How do you grip a surface that mixes positive charges, histidines, nonpolar patches and exposed backbone? That is the problem posed by our target, an antibiotic biosynthesis monooxygenase domain protein from Pirellulaceae, at a site spanning helices, loops and a strand. Nothing here is measured: the structures and the binding effects are all computed.

Here is the target: MVTEYTLLHVHPGFQKKFESTLPVALELITNASGYISHDVQRSVDDSSQYMLIVRWKSRADSCENFRTSGRLHKIKLLLHKFYEIYPVTHFYETVALEKPEPTPGEDQPTTLAGDK

And here is our starting minibinder, 77 residues long: MKEEYKEIAKKFYKSFKEEVKNGGLSNRENFLLDLADFIMDILGEYSKEAKKEILKILRKFNEEELEKFLEELIELL

We compare each mutant with the best design so far, which we call the reference.

## Mutant 1

With Ile8→Thr + Asp41→Gly, the binder is predicted to bind far less tightly. In the reference, Ile8 on the first helix rests against the target's His80 and Tyr86, while Asp41 on the second forms a salt bridge with its Lys76. The mutant cannot be placed reliably. Lost nonpolar surface, lost charge or a glycine-weakened helix could each be responsible.

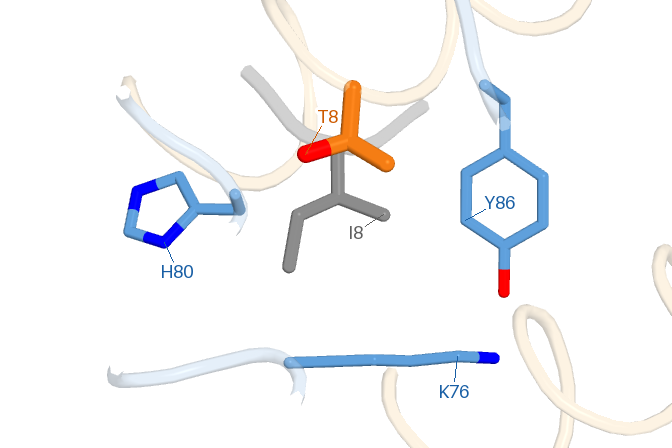
Ile8→Thr near target Lys76, His80 and Tyr86, with the old side chain gray, the new one orange and the target's residues blue. These views use one predicted model apiece and draw its polar contacts as dashes; the discussion ignores those that don't recur across predictions.

## Mutant 2

Lys48→His is predicted to roughly preserve affinity, so the reference stays. On the third helix, histidine still touches the target's Glu64 but gives up lysine's hydrogen bond to its Asn65. That bond looks dispensable.

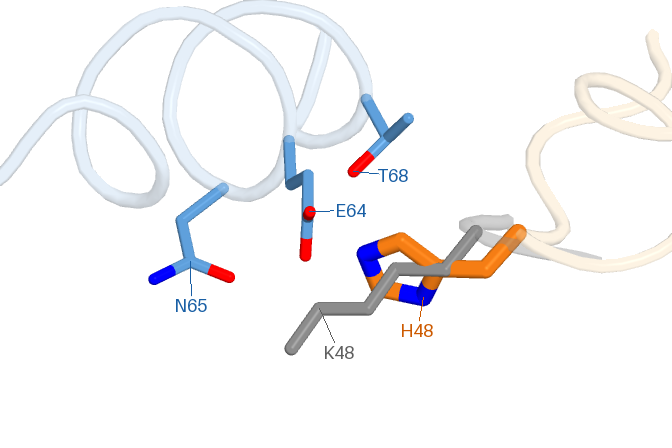
Lys48→His beside target Glu64, Asn65 and Thr68.

## Mutant 3

Now Ile8→Ala: computed affinity falls sharply, and no dependable binding arrangement emerges. This time the swap stands alone. Alanine suits a helix well, so the likely trouble is that a methyl group cannot cover the target's His80 and Tyr86 as isoleucine does.

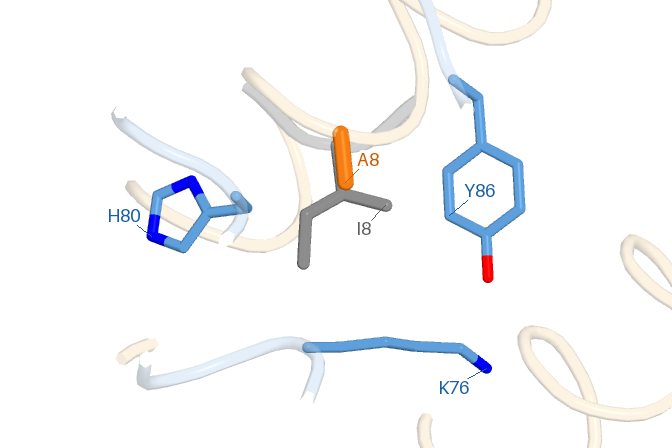
Ile8→Ala laid onto the earlier design's pose, with target Lys76, His80 and Tyr86.

## Mutant 4

All told, Glu4→Asp + Glu19→Lys binds more strongly in the model and becomes our reference. Both swaps lie on the first helix. The shorter Asp4 stays against the target's Leu77 and His80 and adds a hydrogen bond to that histidine. Where Glu19 only grazed the target's Val88, lysine lies against both Ile85 and Val88, presumably using its hydrocarbon stem. Either swap could supply the gain.

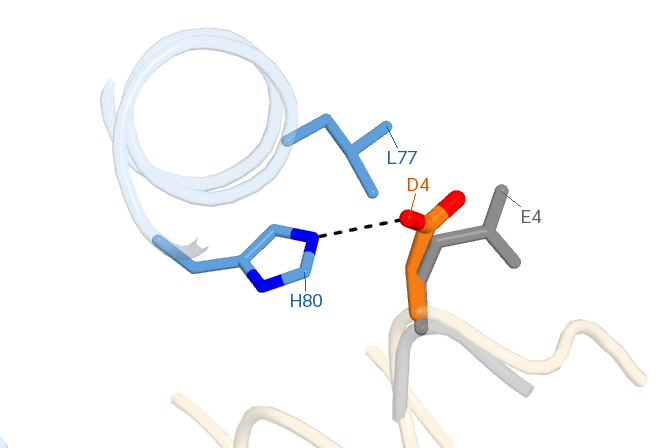
Glu4→Asp beside target Leu77 and His80.

## Mutant 5

Next we evaluate Asp4→Trp + Leu33→Val, which badly hurts predicted binding. Tryptophan spreads across the target's His73, Lys76, Leu77 and His80, yet the hydrogen bond to His80 disappears, as do those from binder Tyr5 and Tyr46 to His73. On the second helix, Val33 brushes target Arg67 where leucine brushed Arg59. The bulky ring may disturb its neighbors, or valine may weaken its helix.

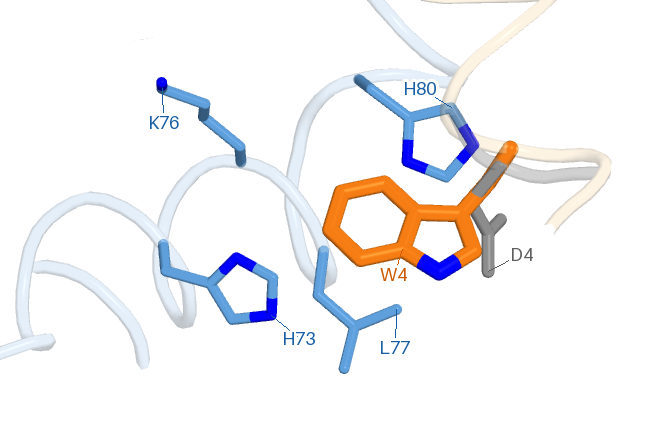
Asp4→Trp among target His73, Lys76, Leu77 and His80.

## Mutant 6

The predicted effect of Tyr5→Phe + Lys19→Glu is detrimental. On the first helix, phenylalanine still meets the target's His73 but has no hydroxyl to hydrogen-bond with it. Glu19 abandons the target's Ile85 and Val88. That fits a useful role for Lys19, although the swaps are not separated.

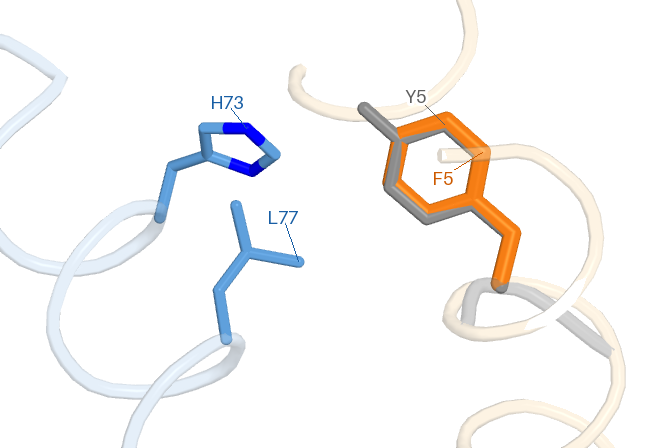
Tyr5→Phe near target His73 and Leu77.

## Mutant 7

With Phe12→Gln + Ala50→Lys, modelled binding is much weaker and the binder's placement uncertain. Phe12, on the first helix, lies against the target's Tyr86, and a polar amide is probably a poor substitute for that ring. Ala50, on the third, has no lasting target contact, though lysine there might upset the fold.

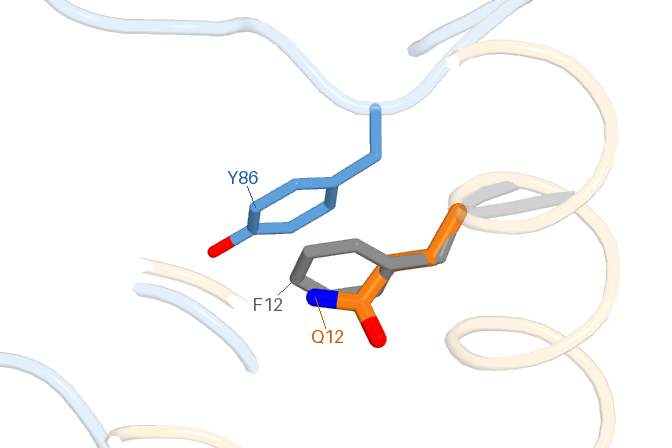
Phe12→Gln beside target Tyr86.

## Mutant 8

Leu33→Gln + Tyr46→Lys is predicted to reduce affinity greatly, and yields no convincing complex. Leu33 scarcely reaches the target, whereas Tyr46, in the loop after the second helix, touches target Thr68 and hydrogen-bonds to His73. Losing that ring may matter, but so may making position 33 polar.

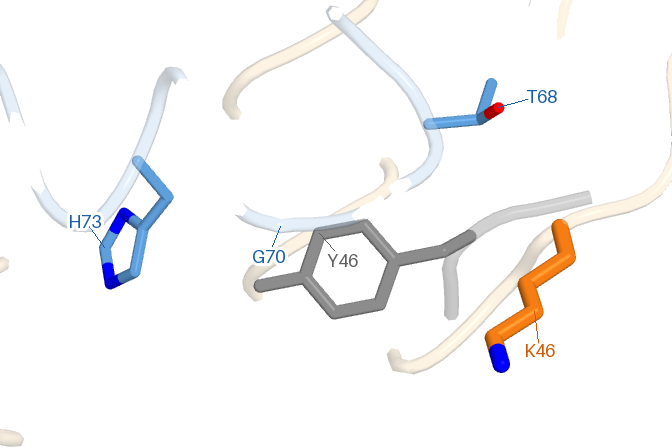
Tyr46→Lys near target Thr68, Gly70 and His73.

## Mutant 9

For Ile8→Met + Asp41→Ala, computed affinity drops steeply, with no trustworthy placement. Methionine is nonpolar but more flexible than isoleucine, and may fit the target's His80 and Tyr86 poorly. Alanine, meanwhile, cannot pair with target Lys76. We cannot divide the blame.

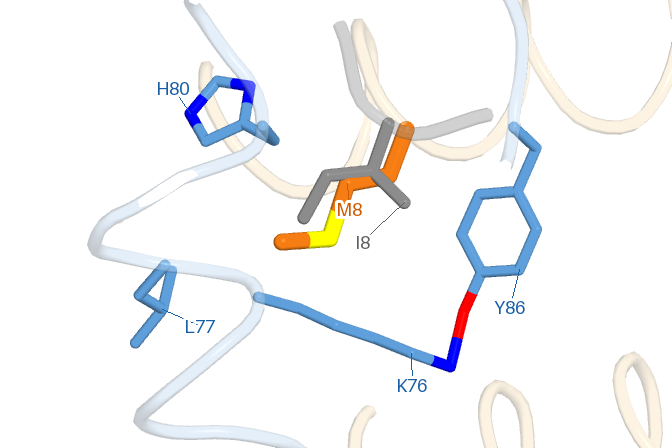
Ile8→Met among target Lys76, Leu77, His80 and Tyr86.

## Mutant 10

Lys51→Tyr is expected to bind more strongly, and we carry it forward. On the third helix, tyrosine keeps lysine's hydrogen bond to the backbone of target Cys63 and adds packing against Cys63, Arg67 and Thr68. It plausibly helps by covering that patch while removing a positive charge near Arg67. Elsewhere, binder Asp37 switches its salt bridge from target Arg67 to Lys76, and binder Leu33 and Phe38 settle against Cys63 and Lys76, respectively.

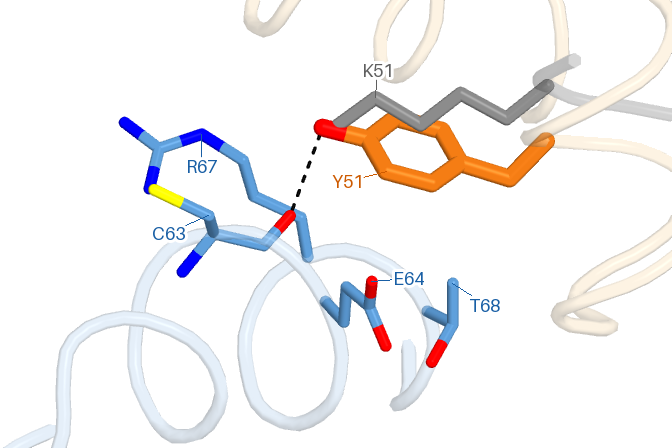
Lys51→Tyr beside target Cys63, Glu64, Arg67 and Thr68.

## Mutant 11

We test Leu33→Met, which hurts predicted binding. Methionine keeps leucine's contact with the target's Cys63 and also reaches Arg67, so the contacts do not explain the loss. Touching more residues is no guarantee of improvement.

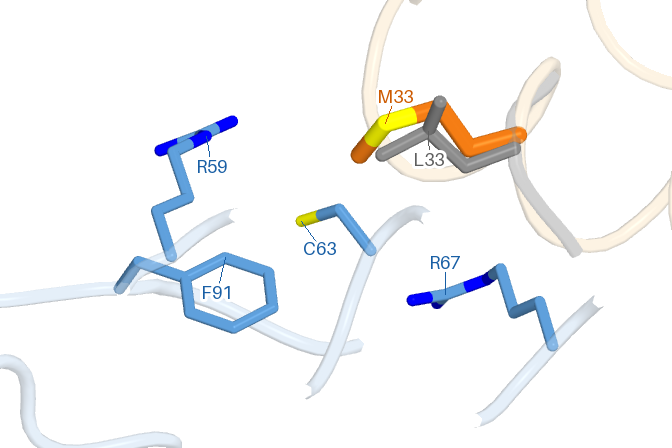
Leu33→Met near target Arg59, Cys63, Arg67 and Phe91.

## Mutant 12

The computed effect of Tyr5→Thr is about neutral, and we keep the reference. Threonine lets go of the target's His73, while binder Lys11 and Lys14 pick up target Glu84. Either the ring contributes little here, or the new contacts compensate.

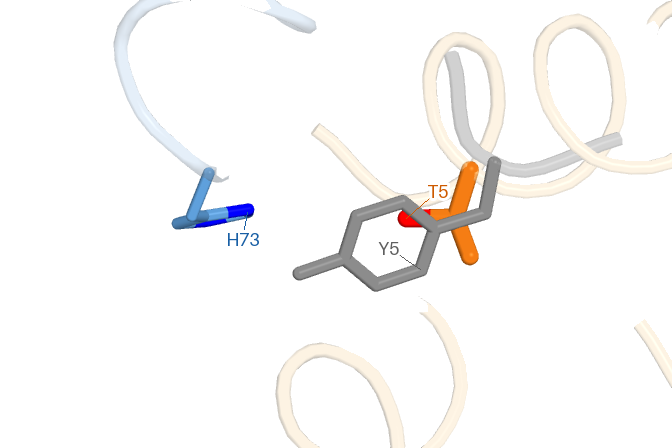
Tyr5→Thr near target His73.

## Mutant 13

With Tyr46→Glu + Leu76→Lys, the binder is predicted to hold on far less tightly. Glutamate loses tyrosine's contacts with target Gly70 and His73, and binder Met40 leaves target Thr68. The binder's position 76, on its fourth helix, has no stable target contact either way, so any harm there is presumably indirect.

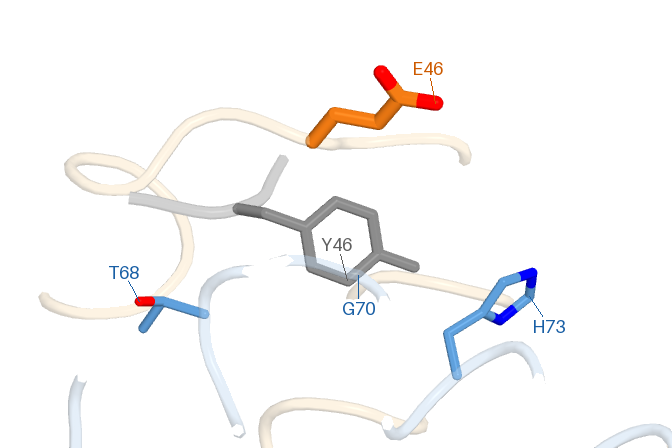
Tyr46→Glu near target Thr68, Gly70 and His73.

## Mutant 14

Tyr46→His + Tyr51→Ser is predicted to leave affinity about the same, so the reference stands. His46 lies against the target's Thr68 and Gly70, suggesting that a smaller ring can serve. Ser51 gives up tyrosine's hydrogen bond and packing, merely skimming Thr68. Perhaps His46, or a regained hydrogen bond between binder Tyr5 and target His73, offsets that loss.

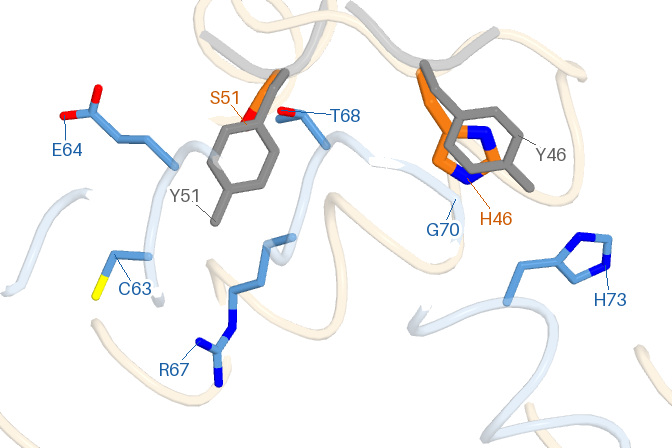
Tyr46→His + Tyr51→Ser with target Cys63, Glu64, Arg67, Thr68, Gly70 and His73.

## Mutant 15

For Phe38→Leu + Tyr46→Asp, modelled affinity decreases dramatically. On the second helix, leucine hardly reaches the target's Lys76, which phenylalanine leans on. Aspartate leaves target Gly70 and His73 and only grazes Thr68. Two aromatic contacts vanish together, and either could matter.

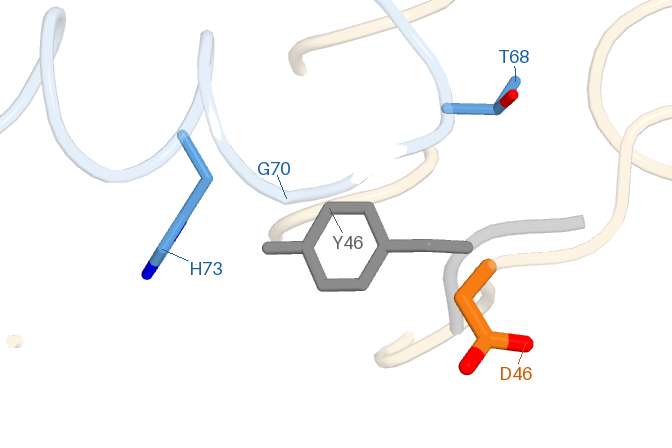
Tyr46→Asp near target Thr68, Gly70 and His73.

## Mutant 16

Overall, Asn27→Ser + Asp37→Asn binds more strongly in the prediction and becomes the reference. Both sit on the second helix. Ser27 preserves the hydrogen bond to target His90. Asn37 stays against target Leu72, trades the Lys76 salt bridge for a hydrogen bond, and gains packing and a backbone hydrogen bond at Arg67. An amide can donate as well as accept, which may explain the gain, though serine could contribute.

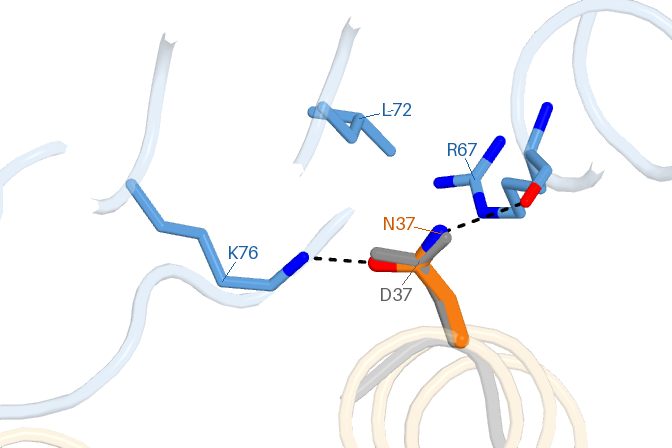
Asp37→Asn among target Arg67, Leu72 and Lys76.

## Mutant 17

We evaluate Ile8→Leu + Tyr46→Glu, which hurts predicted binding. Leucine retains isoleucine's contacts with target Lys76, His80 and Tyr86. Glutamate loses tyrosine's contact with target Gly70 and its hydrogen bond to His73, and binder Met1 and Tyr5 also lose interactions with that histidine. This points toward position 46 without clearing leucine.

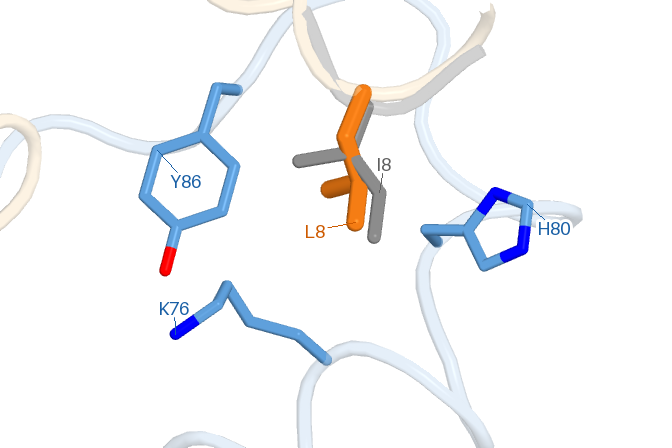
Ile8→Leu among target Lys76, His80 and Tyr86.

## What this target wants

Our best design is mutant 16, carrying Glu4→Asp + Glu19→Lys + Asn27→Ser + Asp37→Asn + Lys51→Tyr. Its interface is modelled with confidence, and it is predicted to bind far better than the start.

Here is its sequence: MKEDYKEIAKKFYKSFKEKVKNGGLSSRENFLLDLANFIMDILGEYSKEAYKEILKILRKFNEEELEKFLEELIELL

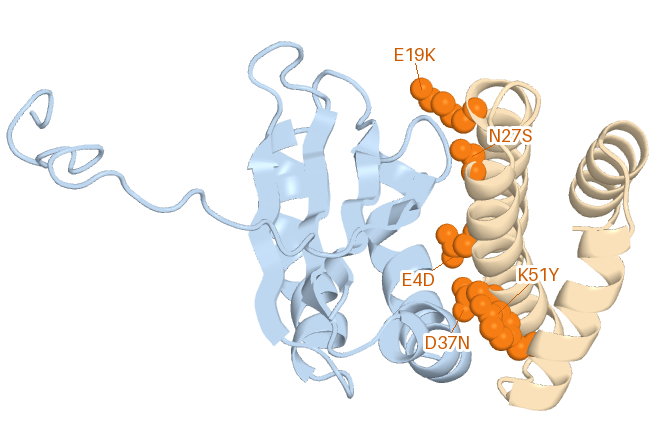
The final complex, with the target pale blue, the binder pale orange and side chains that differ from the start as orange spheres.

On the binder's first helix, the predictions favor nonpolar cover for the target's Tyr86 and His80: isoleucine at 8, most clearly, and probably phenylalanine at 12. Alongside, Lys11 and Ser15 hydrogen-bond to the target's backbone, though neither is varied here. A short acid at 4, facing target His80, and lysine at 19, over Ile85 and Val88, are favored as a pair.

On the second helix, they favor polar partners for the target's Arg67 and Lys76: Asn37, gained together with Ser27, and the retained Asp34 and Asp41, with supporting packing from Leu33 and Phe38. Beyond it, they favor a ring at 46, near target Gly70, and tyrosine over lysine at 51, against target Cys63. Positions 5 and 48 look more forgiving.

What should we avoid? Shrinking the binder's Ile8 and putting methionine at 33 each lower predicted affinity alone. Tryptophan at 4, a charged side chain at 46 and removal of the acid at 41 also accompany predicted losses, although always alongside a second swap.